# A nanobody against a clostridial helix-turn-helix protein, side chain by side chain

The surface that this nanobody covered on its target, a helix-turn-helix protein from Clostridia, was a largely hydrophobic patch. Helices supplied alanine, leucine, valine, proline and methionine side chains, while the surrounding loops added aromatic rings, polar groups and exposed backbone. Every structure and outcome here was computed rather than measured, so the effects on binding are best read as plausible estimates.

Target sequence, possibly one domain of the protein: MERPRFDIVASGERMREIRRQRNISVKQVMEYMGFESTQAVYKWEAGKCYPQADNLVALAILYNVSPMELLVEEDRVSSSSCLWGNLFAA

Starting nanobody: QVQLVESGGGSVQPGGSLRLSCVVSGYTSSIFFIGWFRQVPGKGLEWVSGIIWKKGSTYYADSVKGRFTISQDNAKNTVYLQMNSLKPEDTAMYYCAAFTYDSSTENYNSYWGKGTQVTVSS

Modelled complex:
Amino acid sequence: MERPRFDIVASGERMREIRRQRNISVKQVMEYMGFESTQAVYKWEAGKCYPQADNLVALAILYNVSPMELLVEEDRVSSSSCLWGNLFAA
Amino acid sequence: QVQLVESGGGSVQPGGSLRLSCVVSGYTSSIFFIGWFRQVPGKGLEWVSGIIWKKGSTYYADSVKGRFTISQDNAKNTVYLQMNSLKPEDTAMYYCAAFTYDSSTENYNSYWGKGTQVTVSS
């Protein structure tokens, strides 16, 4: 079986979709995470970077979904991680 | 790298039970989640159950809740899927997968076993 790779843009869109379905605001996510601003959540949802693994797990708990529902499989096109150089490929 | 080896598949009658094992080896410190997936010929891959590595929080697809139990033995680096009240619809190739996060590249990856067949028929 082929190993899936993840699509950072699609994963961010999925995170936003699930958050909105649960009627959770970005501010509520920020407060749950203990962040000082909403910037990280917006960056995740915009596909600028992935949440680190501990934050991904925390989101999954907050949204009451498996972590696998927050990551979207890539369609065989190589996608870059959230590195500043890779943002220009989008 | 991470290697996974599934075992415990076989044939059972409806209502029977099987326990799948997934032995995990290699660079396990980057793993955050282990999942069981299944595939029926002619259909796509379906997530079945998962567990947060070490912490032990468990997740189940609705189709298996109450019938399947995922667990881990950290001393053996092994994840189990206890499958009870099996139905013909549970017939599939079952795969164990490890999901990793690499903080240096800020990337997620997955590693998959070769699968173990479960067949439920009278």

Numbering is sequential along each chain and follows no antibody scheme. In the starting model, the binder's CDR1 (Phe32, Phe33) and CDR2 (Ile52, Tyr59) covered the helical part of the patch. CDR3 (Phe99, Tyr101, Tyr108) reached toward target Phe6 and the stretch from Tyr50 to Ala53, and the framework met the target's N-terminus. Each mutant was made from the best design so far, the incumbent, and compared with it.

## CDR1, CDR2 and CDR3 around the helical patch

The opening mutant combined p.Phe33Tyr with p.Asn107Tyr and ranked worse than the starting design. Binder Phe33, in CDR1, had rested against target Pro67 and Met68, whereas Asn107, in CDR3, had only grazed target Tyr50. The mutant could not be placed reliably, so its contacts were unknown. A hydroxyl may have been unwelcome on that nonpolar surface, but the two changes could not be judged separately.

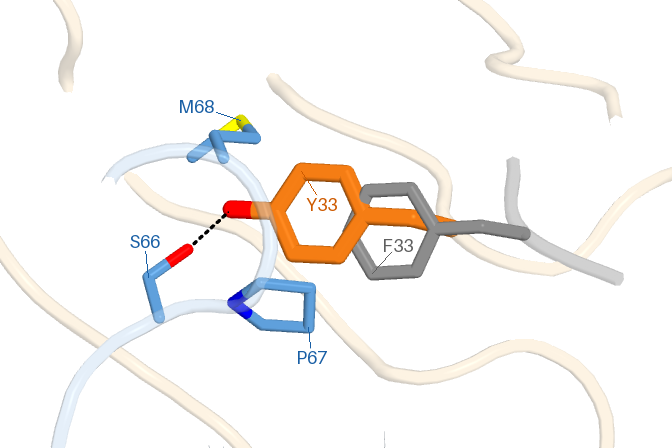
The p.Phe33Tyr change is shown with the old side chain in gray, the new one in orange, and target Ser66, Pro67 and Met68 in blue. In every panel, a dashed line is a polar contact in that particular model; a bond that most other predictions lack is treated as absent in the text.

In CDR3, p.Ser110Arg was computed to be unfavorable. The serine had made only glancing contact with target Arg3 and Pro4, and the arginine mutant had no dependable pose. A long cationic side chain near target Arg3 might have been awkward in this particular background, although no modelled contact established that.

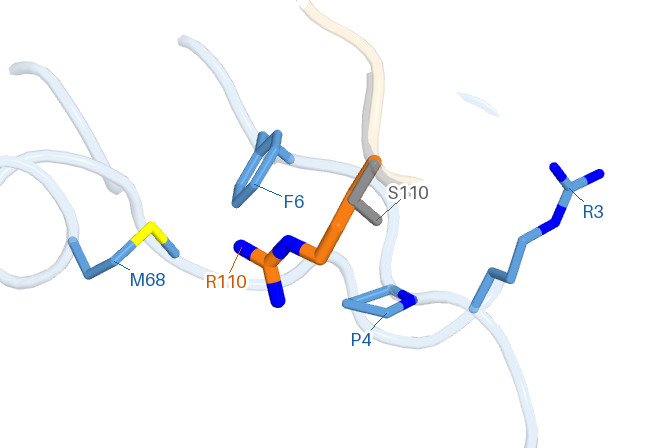
The p.Ser110Arg mutant is overlaid on the earlier pose, beside target Arg3, Pro4, Phe6 and Met68.

The change p.Tyr108Leu was expected to reduce affinity. This CDR3 tyrosine had nestled among target Phe6, Tyr50, Leu56 and Leu71 while hydrogen bonding to the backbone of Pro51 and Ala53. With leucine, the binding arrangement became uncertain. Leucine is hydrophobic but shorter, and its side chain cannot form hydrogen bonds, so it probably met only part of the site's needs.

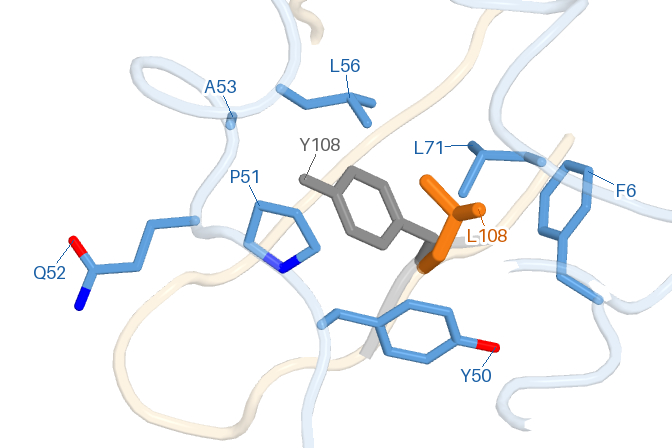
An overlay on the earlier pose places p.Tyr108Leu among target Phe6, Tyr50, Pro51, Ala53, Leu56 and Leu71.

Back in CDR1, p.Phe33Thr ranked lower than the incumbent. The phenyl ring had covered target Pro67 and Met68, and no trustworthy complex emerged without it. Proline rings and methionine side chains both sit well against aromatic faces, and a small, partly polar threonine presumably offered them too little surface.

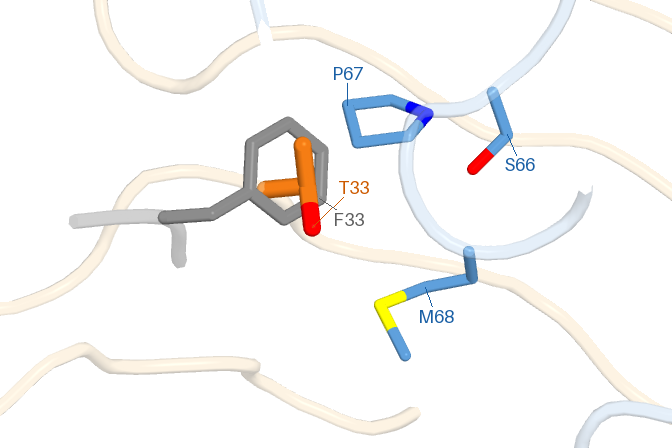
Target Ser66, Pro67 and Met68 are drawn around p.Phe33Thr.

The CDR2 mutant p.Tyr59Leu was expected to be a weaker binder. Tyrosine had lain along target Val65, Ser66 and Pro67, but the leucine's position could not be settled. A flat ring may have spanned this stretch of chain better than a short, branched side chain could.

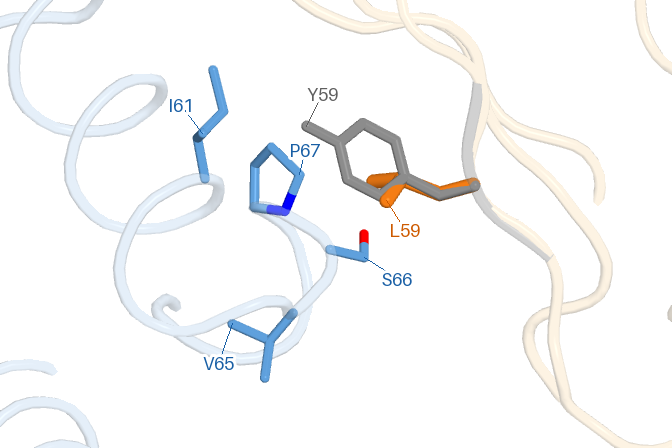
Laid onto the earlier pose, p.Tyr59Leu appears with target Ile61, Val65, Ser66 and Pro67.

## CDR3 and the target loop around Tyr50

Together, p.Tyr101Phe and p.Tyr108Met ranked worse. Binder Tyr101 had leaned on target Gln52 and Ala53, next to the site where binder Tyr108 combined packing with backbone hydrogen bonds. The mutant lacked both hydroxyls and one ring, and it gave no reliable pose. Losing Tyr108 was a plausible cause, given the leucine result, but the phenylalanine at 101 was never tested alone.

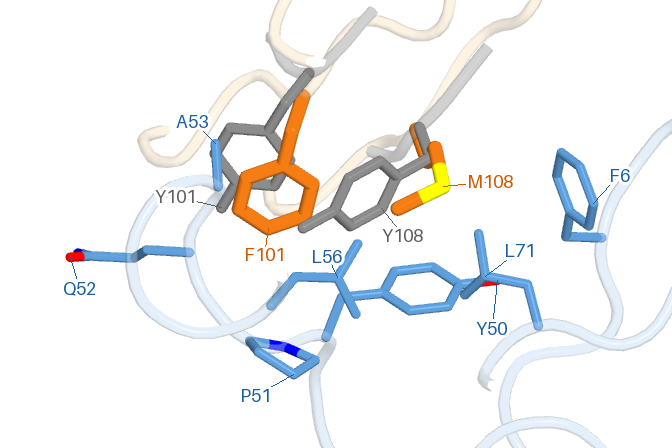
The changes p.Tyr101Phe and p.Tyr108Met are shown with target Phe6, Tyr50 through Ala53, Leu56 and Leu71.

The single change p.Tyr101Trp ranked better, and this mutant became the incumbent. Tryptophan kept the contacts with target Gln52 and Ala53 and also reached Tyr50. Its larger ring system probably helped by covering more of the loop and meeting another aromatic side chain. Elsewhere, binder framework residue Trp112 lost its contact with target Arg3, apparently an affordable loss.

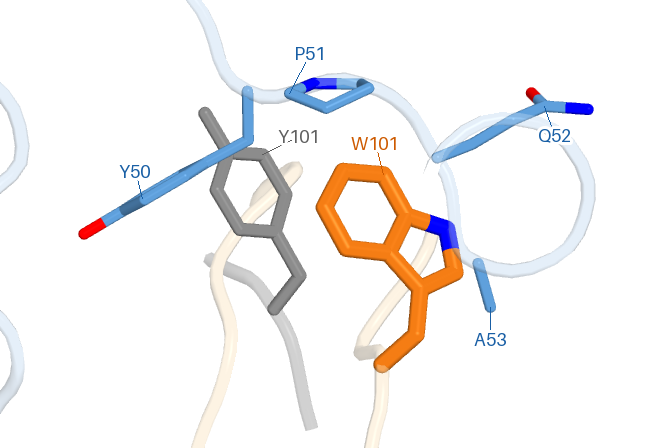
A close-up shows p.Tyr101Trp beside target Tyr50, Pro51, Gln52 and Ala53.

## The target's N-terminal segment and helical face

With Trp101 carried forward, p.Asn109Glu ranked about the same as the incumbent. The CDR3 asparagine had touched target Arg3, while the glutamate held no consistent contact with the target. An acid near an arginine might suggest a salt bridge, but none persisted in the model. Exposed charges are already well solvated, which may have left little to gain from pairing them.

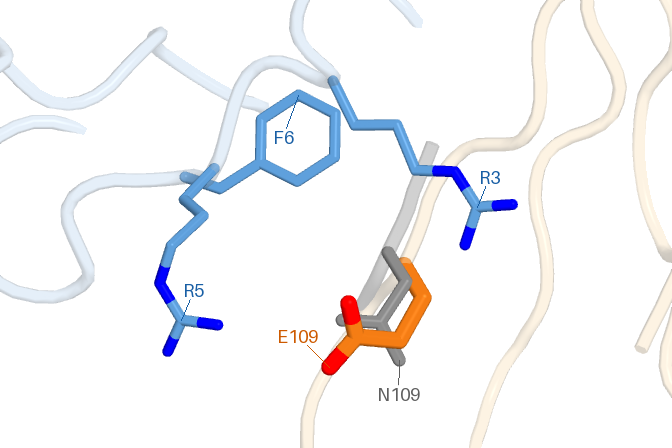
Target Arg3, Arg5 and Phe6 are shown near p.Asn109Glu.

The CDR1 change p.Phe32Val was computed to be roughly neutral and was not kept. In the incumbent, Phe32 touched target Ala53, Leu56 and Met68, whereas valine reached only Ala53. Binder framework residues Phe37 and Trp47 picked up contacts with target Met68 and Ser66, respectively, and binder Tyr108 stopped packing against target Ala53. The new framework contacts may have compensated for the smaller side chain.

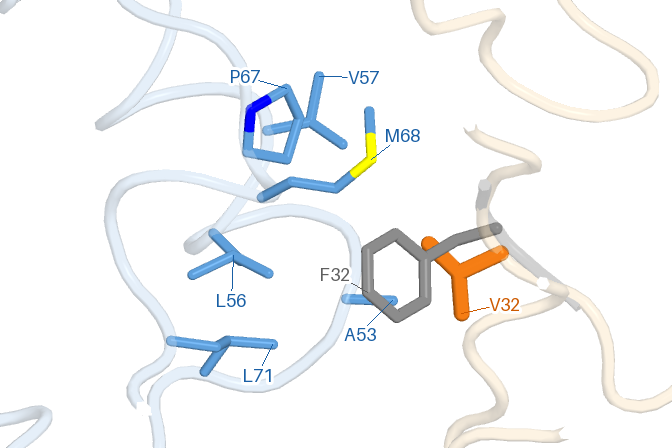
The p.Phe32Val change is drawn with target Ala53, Leu56, Val57, Pro67, Met68 and Leu71.

## CDR3 between target Phe6 and Tyr50

A mutant carrying p.Tyr108Phe and p.Ser110Asp ranked far worse. Binder Tyr108 had been hydrogen bonded to the backbone of target Pro51 and Ala53, while Ser110 had only skimmed target Arg3 and Pro4. Neither replacement could be located with confidence. Phenylalanine keeps the ring but lacks the hydroxyl, so lost hydrogen bonding was a reasonable suspect. The new charge at 110 could also have been responsible, and this pair did not isolate the hydroxyl's value.

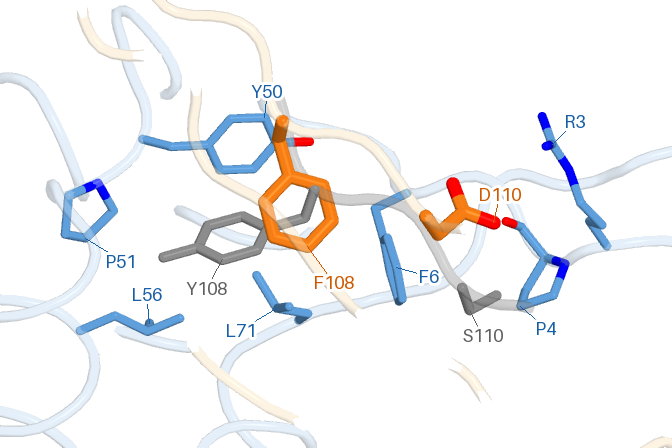
Both p.Tyr108Phe and p.Ser110Asp appear with target Arg3, Pro4, Phe6, Tyr50, Pro51, Leu56 and Leu71.

Pairing p.Trp101Tyr with p.Tyr108Ser was expected to reduce affinity greatly. The first change undid the tryptophan that had reached target Tyr50, and the second removed the ring lodged among target Phe6, Tyr50, Leu56 and Leu71. No credible pose remained. Because Tyr101 had supported a defined interface in the starting design, the serine probably added damage of its own, being too short to fill the site or place its hydroxyl where tyrosine had.

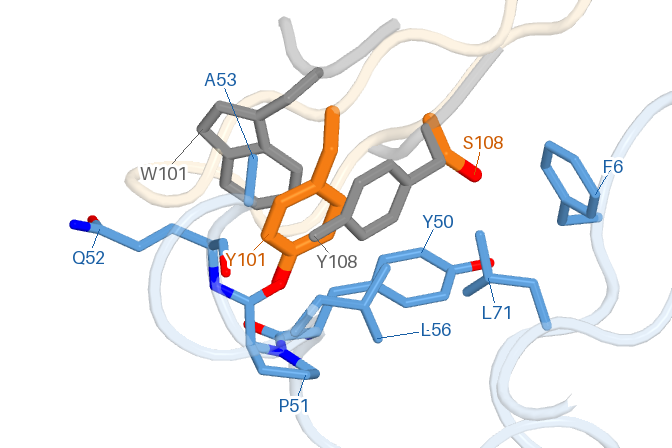
The p.Trp101Tyr and p.Tyr108Ser mutant is superimposed on the earlier pose, with target Phe6, Tyr50 through Ala53, Leu56 and Leu71.

The ranking was essentially unchanged by p.Glu106Trp, so the incumbent stayed. The CDR3 glutamate had made marginal contact with target Tyr50. Tryptophan formed a hydrogen bond to that residue's backbone and lay against target Gln52. The contacts did not explain why these additions brought no benefit.

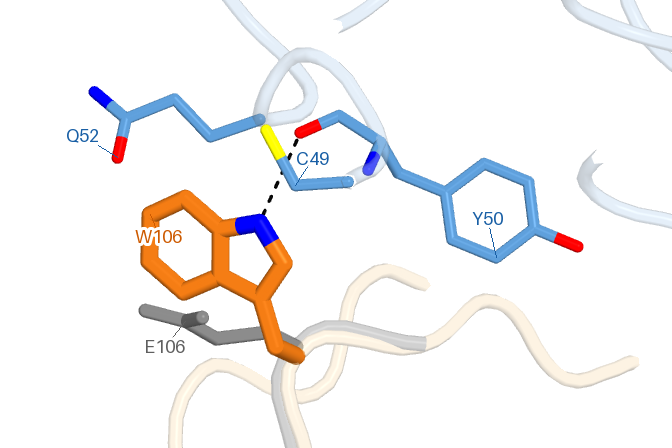
Target Cys49, Tyr50 and Gln52 accompany p.Glu106Trp in this view.

The mutant p.Ser110Trp was expected to be a much weaker binder. Serine had scarcely met target Arg3 and Pro4, and with tryptophan the complex could no longer be modelled reliably. The rigid, bulky indole may have crowded the target or disturbed the shape of CDR3. Sparse contacts at a position evidently did not mean that any side chain would do.

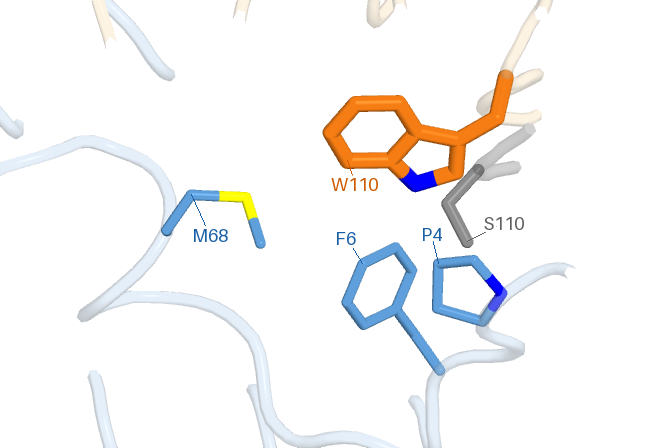
The p.Ser110Trp change is pictured with target Pro4, Phe6 and Met68.

## Around target Met68 and Phe6

In CDR1, p.Phe33Leu ranked lower. Leucine still contacted target Pro67 and Met68, as phenylalanine had, and binder Trp112 regained its contact with target Arg3. The contact partners alone therefore did not account for the drop. Taken with the threonine mutant and the less conclusive tyrosine one, the result suggested a preference for a broad, nonpolar aromatic face.

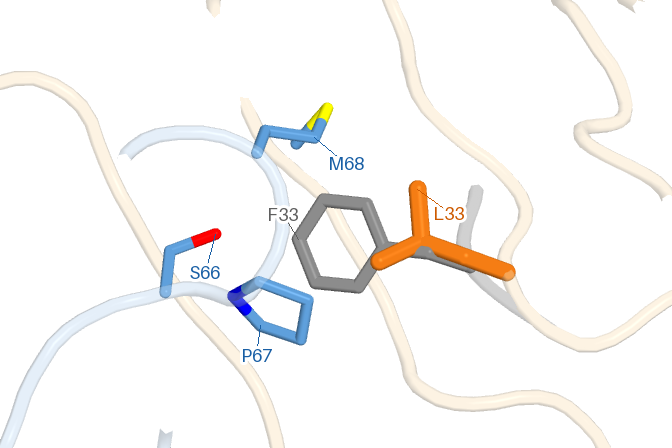
This close-up shows p.Phe33Leu next to target Ser66, Pro67 and Met68.

The CDR3 pair p.Asn107Glu and p.Ser110Arg was computed to be favorable, and both changes entered the incumbent. Glu107 remained peripheral, brushing target Pro4 as well as the Tyr50 that asparagine had grazed. Where Ser110 had hovered near target Arg3 and Pro4, Arg110 formed a salt bridge with target Glu73 and lay against Trp84. Binder Phe37 also gained contact with target Trp84.

The salt bridge was an attractive explanation, since arginine has the length and charge to engage an acid beyond serine's reach. Yet the same arginine had ranked worse when introduced alone into the starting design. Any benefit from it may have depended on Glu107, Trp101 or both, so the gain could be credited only to the pair in this background.

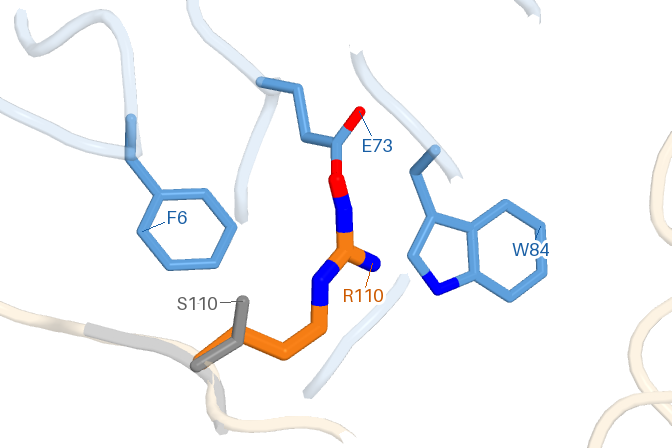
With the old binder laid onto the new pose, p.Ser110Arg is shown beside target Phe6, Glu73 and Trp84.

The change p.Phe99Tyr was expected to enhance affinity and was carried forward. Both the old and new CDR3 rings sat against target Phe6 and Met68. Tyrosine preserved that aromatic packing and added a hydroxyl, but no new hydrogen bond to the target appeared, leaving the improvement unexplained by the contacts.

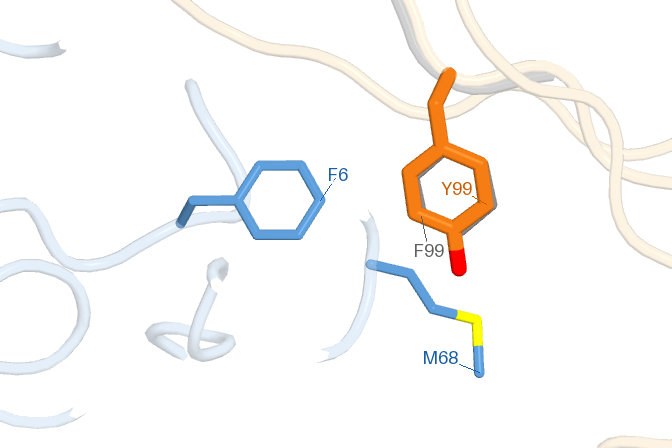
Target Phe6 and Met68 are drawn alongside p.Phe99Tyr.

## The whole interface

The best design carried p.Phe99Tyr, p.Tyr101Trp, p.Asn107Glu and p.Ser110Arg, all in CDR3. It ranked far better than the start, and its interface was predicted with moderate confidence. In that model, binder Arg110 retained the salt bridge to target Glu73 and rested against Phe6, while the contacts with target Trp84 were no longer seen.

Final nanobody: QVQLVESGGGSVQPGGSLRLSCVVSGYTSSIFFIGWFRQVPGKGLEWVSGIIWKKGSTYYADSVKGRFTISQDNAKNTVYLQMNSLKPEDTAMYYCAAYTWDSSTEEYNRYWGKGTQVTVSS

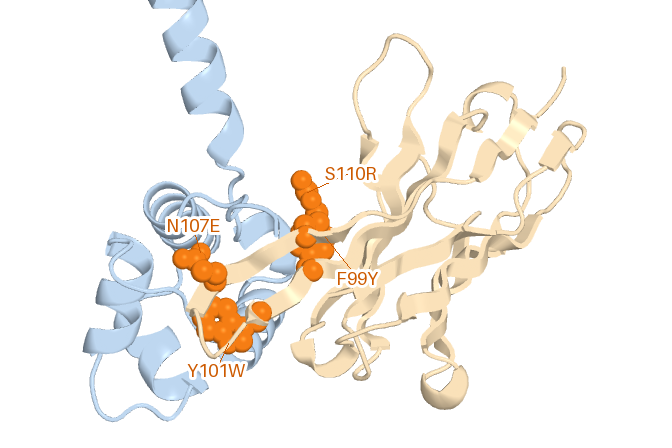
The whole final complex is shown with the target in pale blue, the binder in pale orange, and the side chains that differ from the start as orange spheres.

Overall, the predictions favored a binder that covered this patch with aromatic side chains. They preferred Phe33 over target Pro67 and Met68, Tyr59 along target Val65 to Pro67, Tyr99 against target Phe6 and Met68, and Trp101 across target Tyr50, Gln52 and Ala53. Binder Tyr108 combined hydrophobic packing with hydrogen bonds to the target backbone, and every mutant that replaced it ranked lower. At the edge, the predictions favored Arg110 reaching target Glu73, though only in designs that also had Glu107 and Trp101.

They disfavored smaller, nonaromatic residues at binder positions 33, 59 and 108, and tryptophan at 110. Positions 32, 106 and 109 each tolerated the one replacement tried, with no predicted gain, even where that replacement added contacts.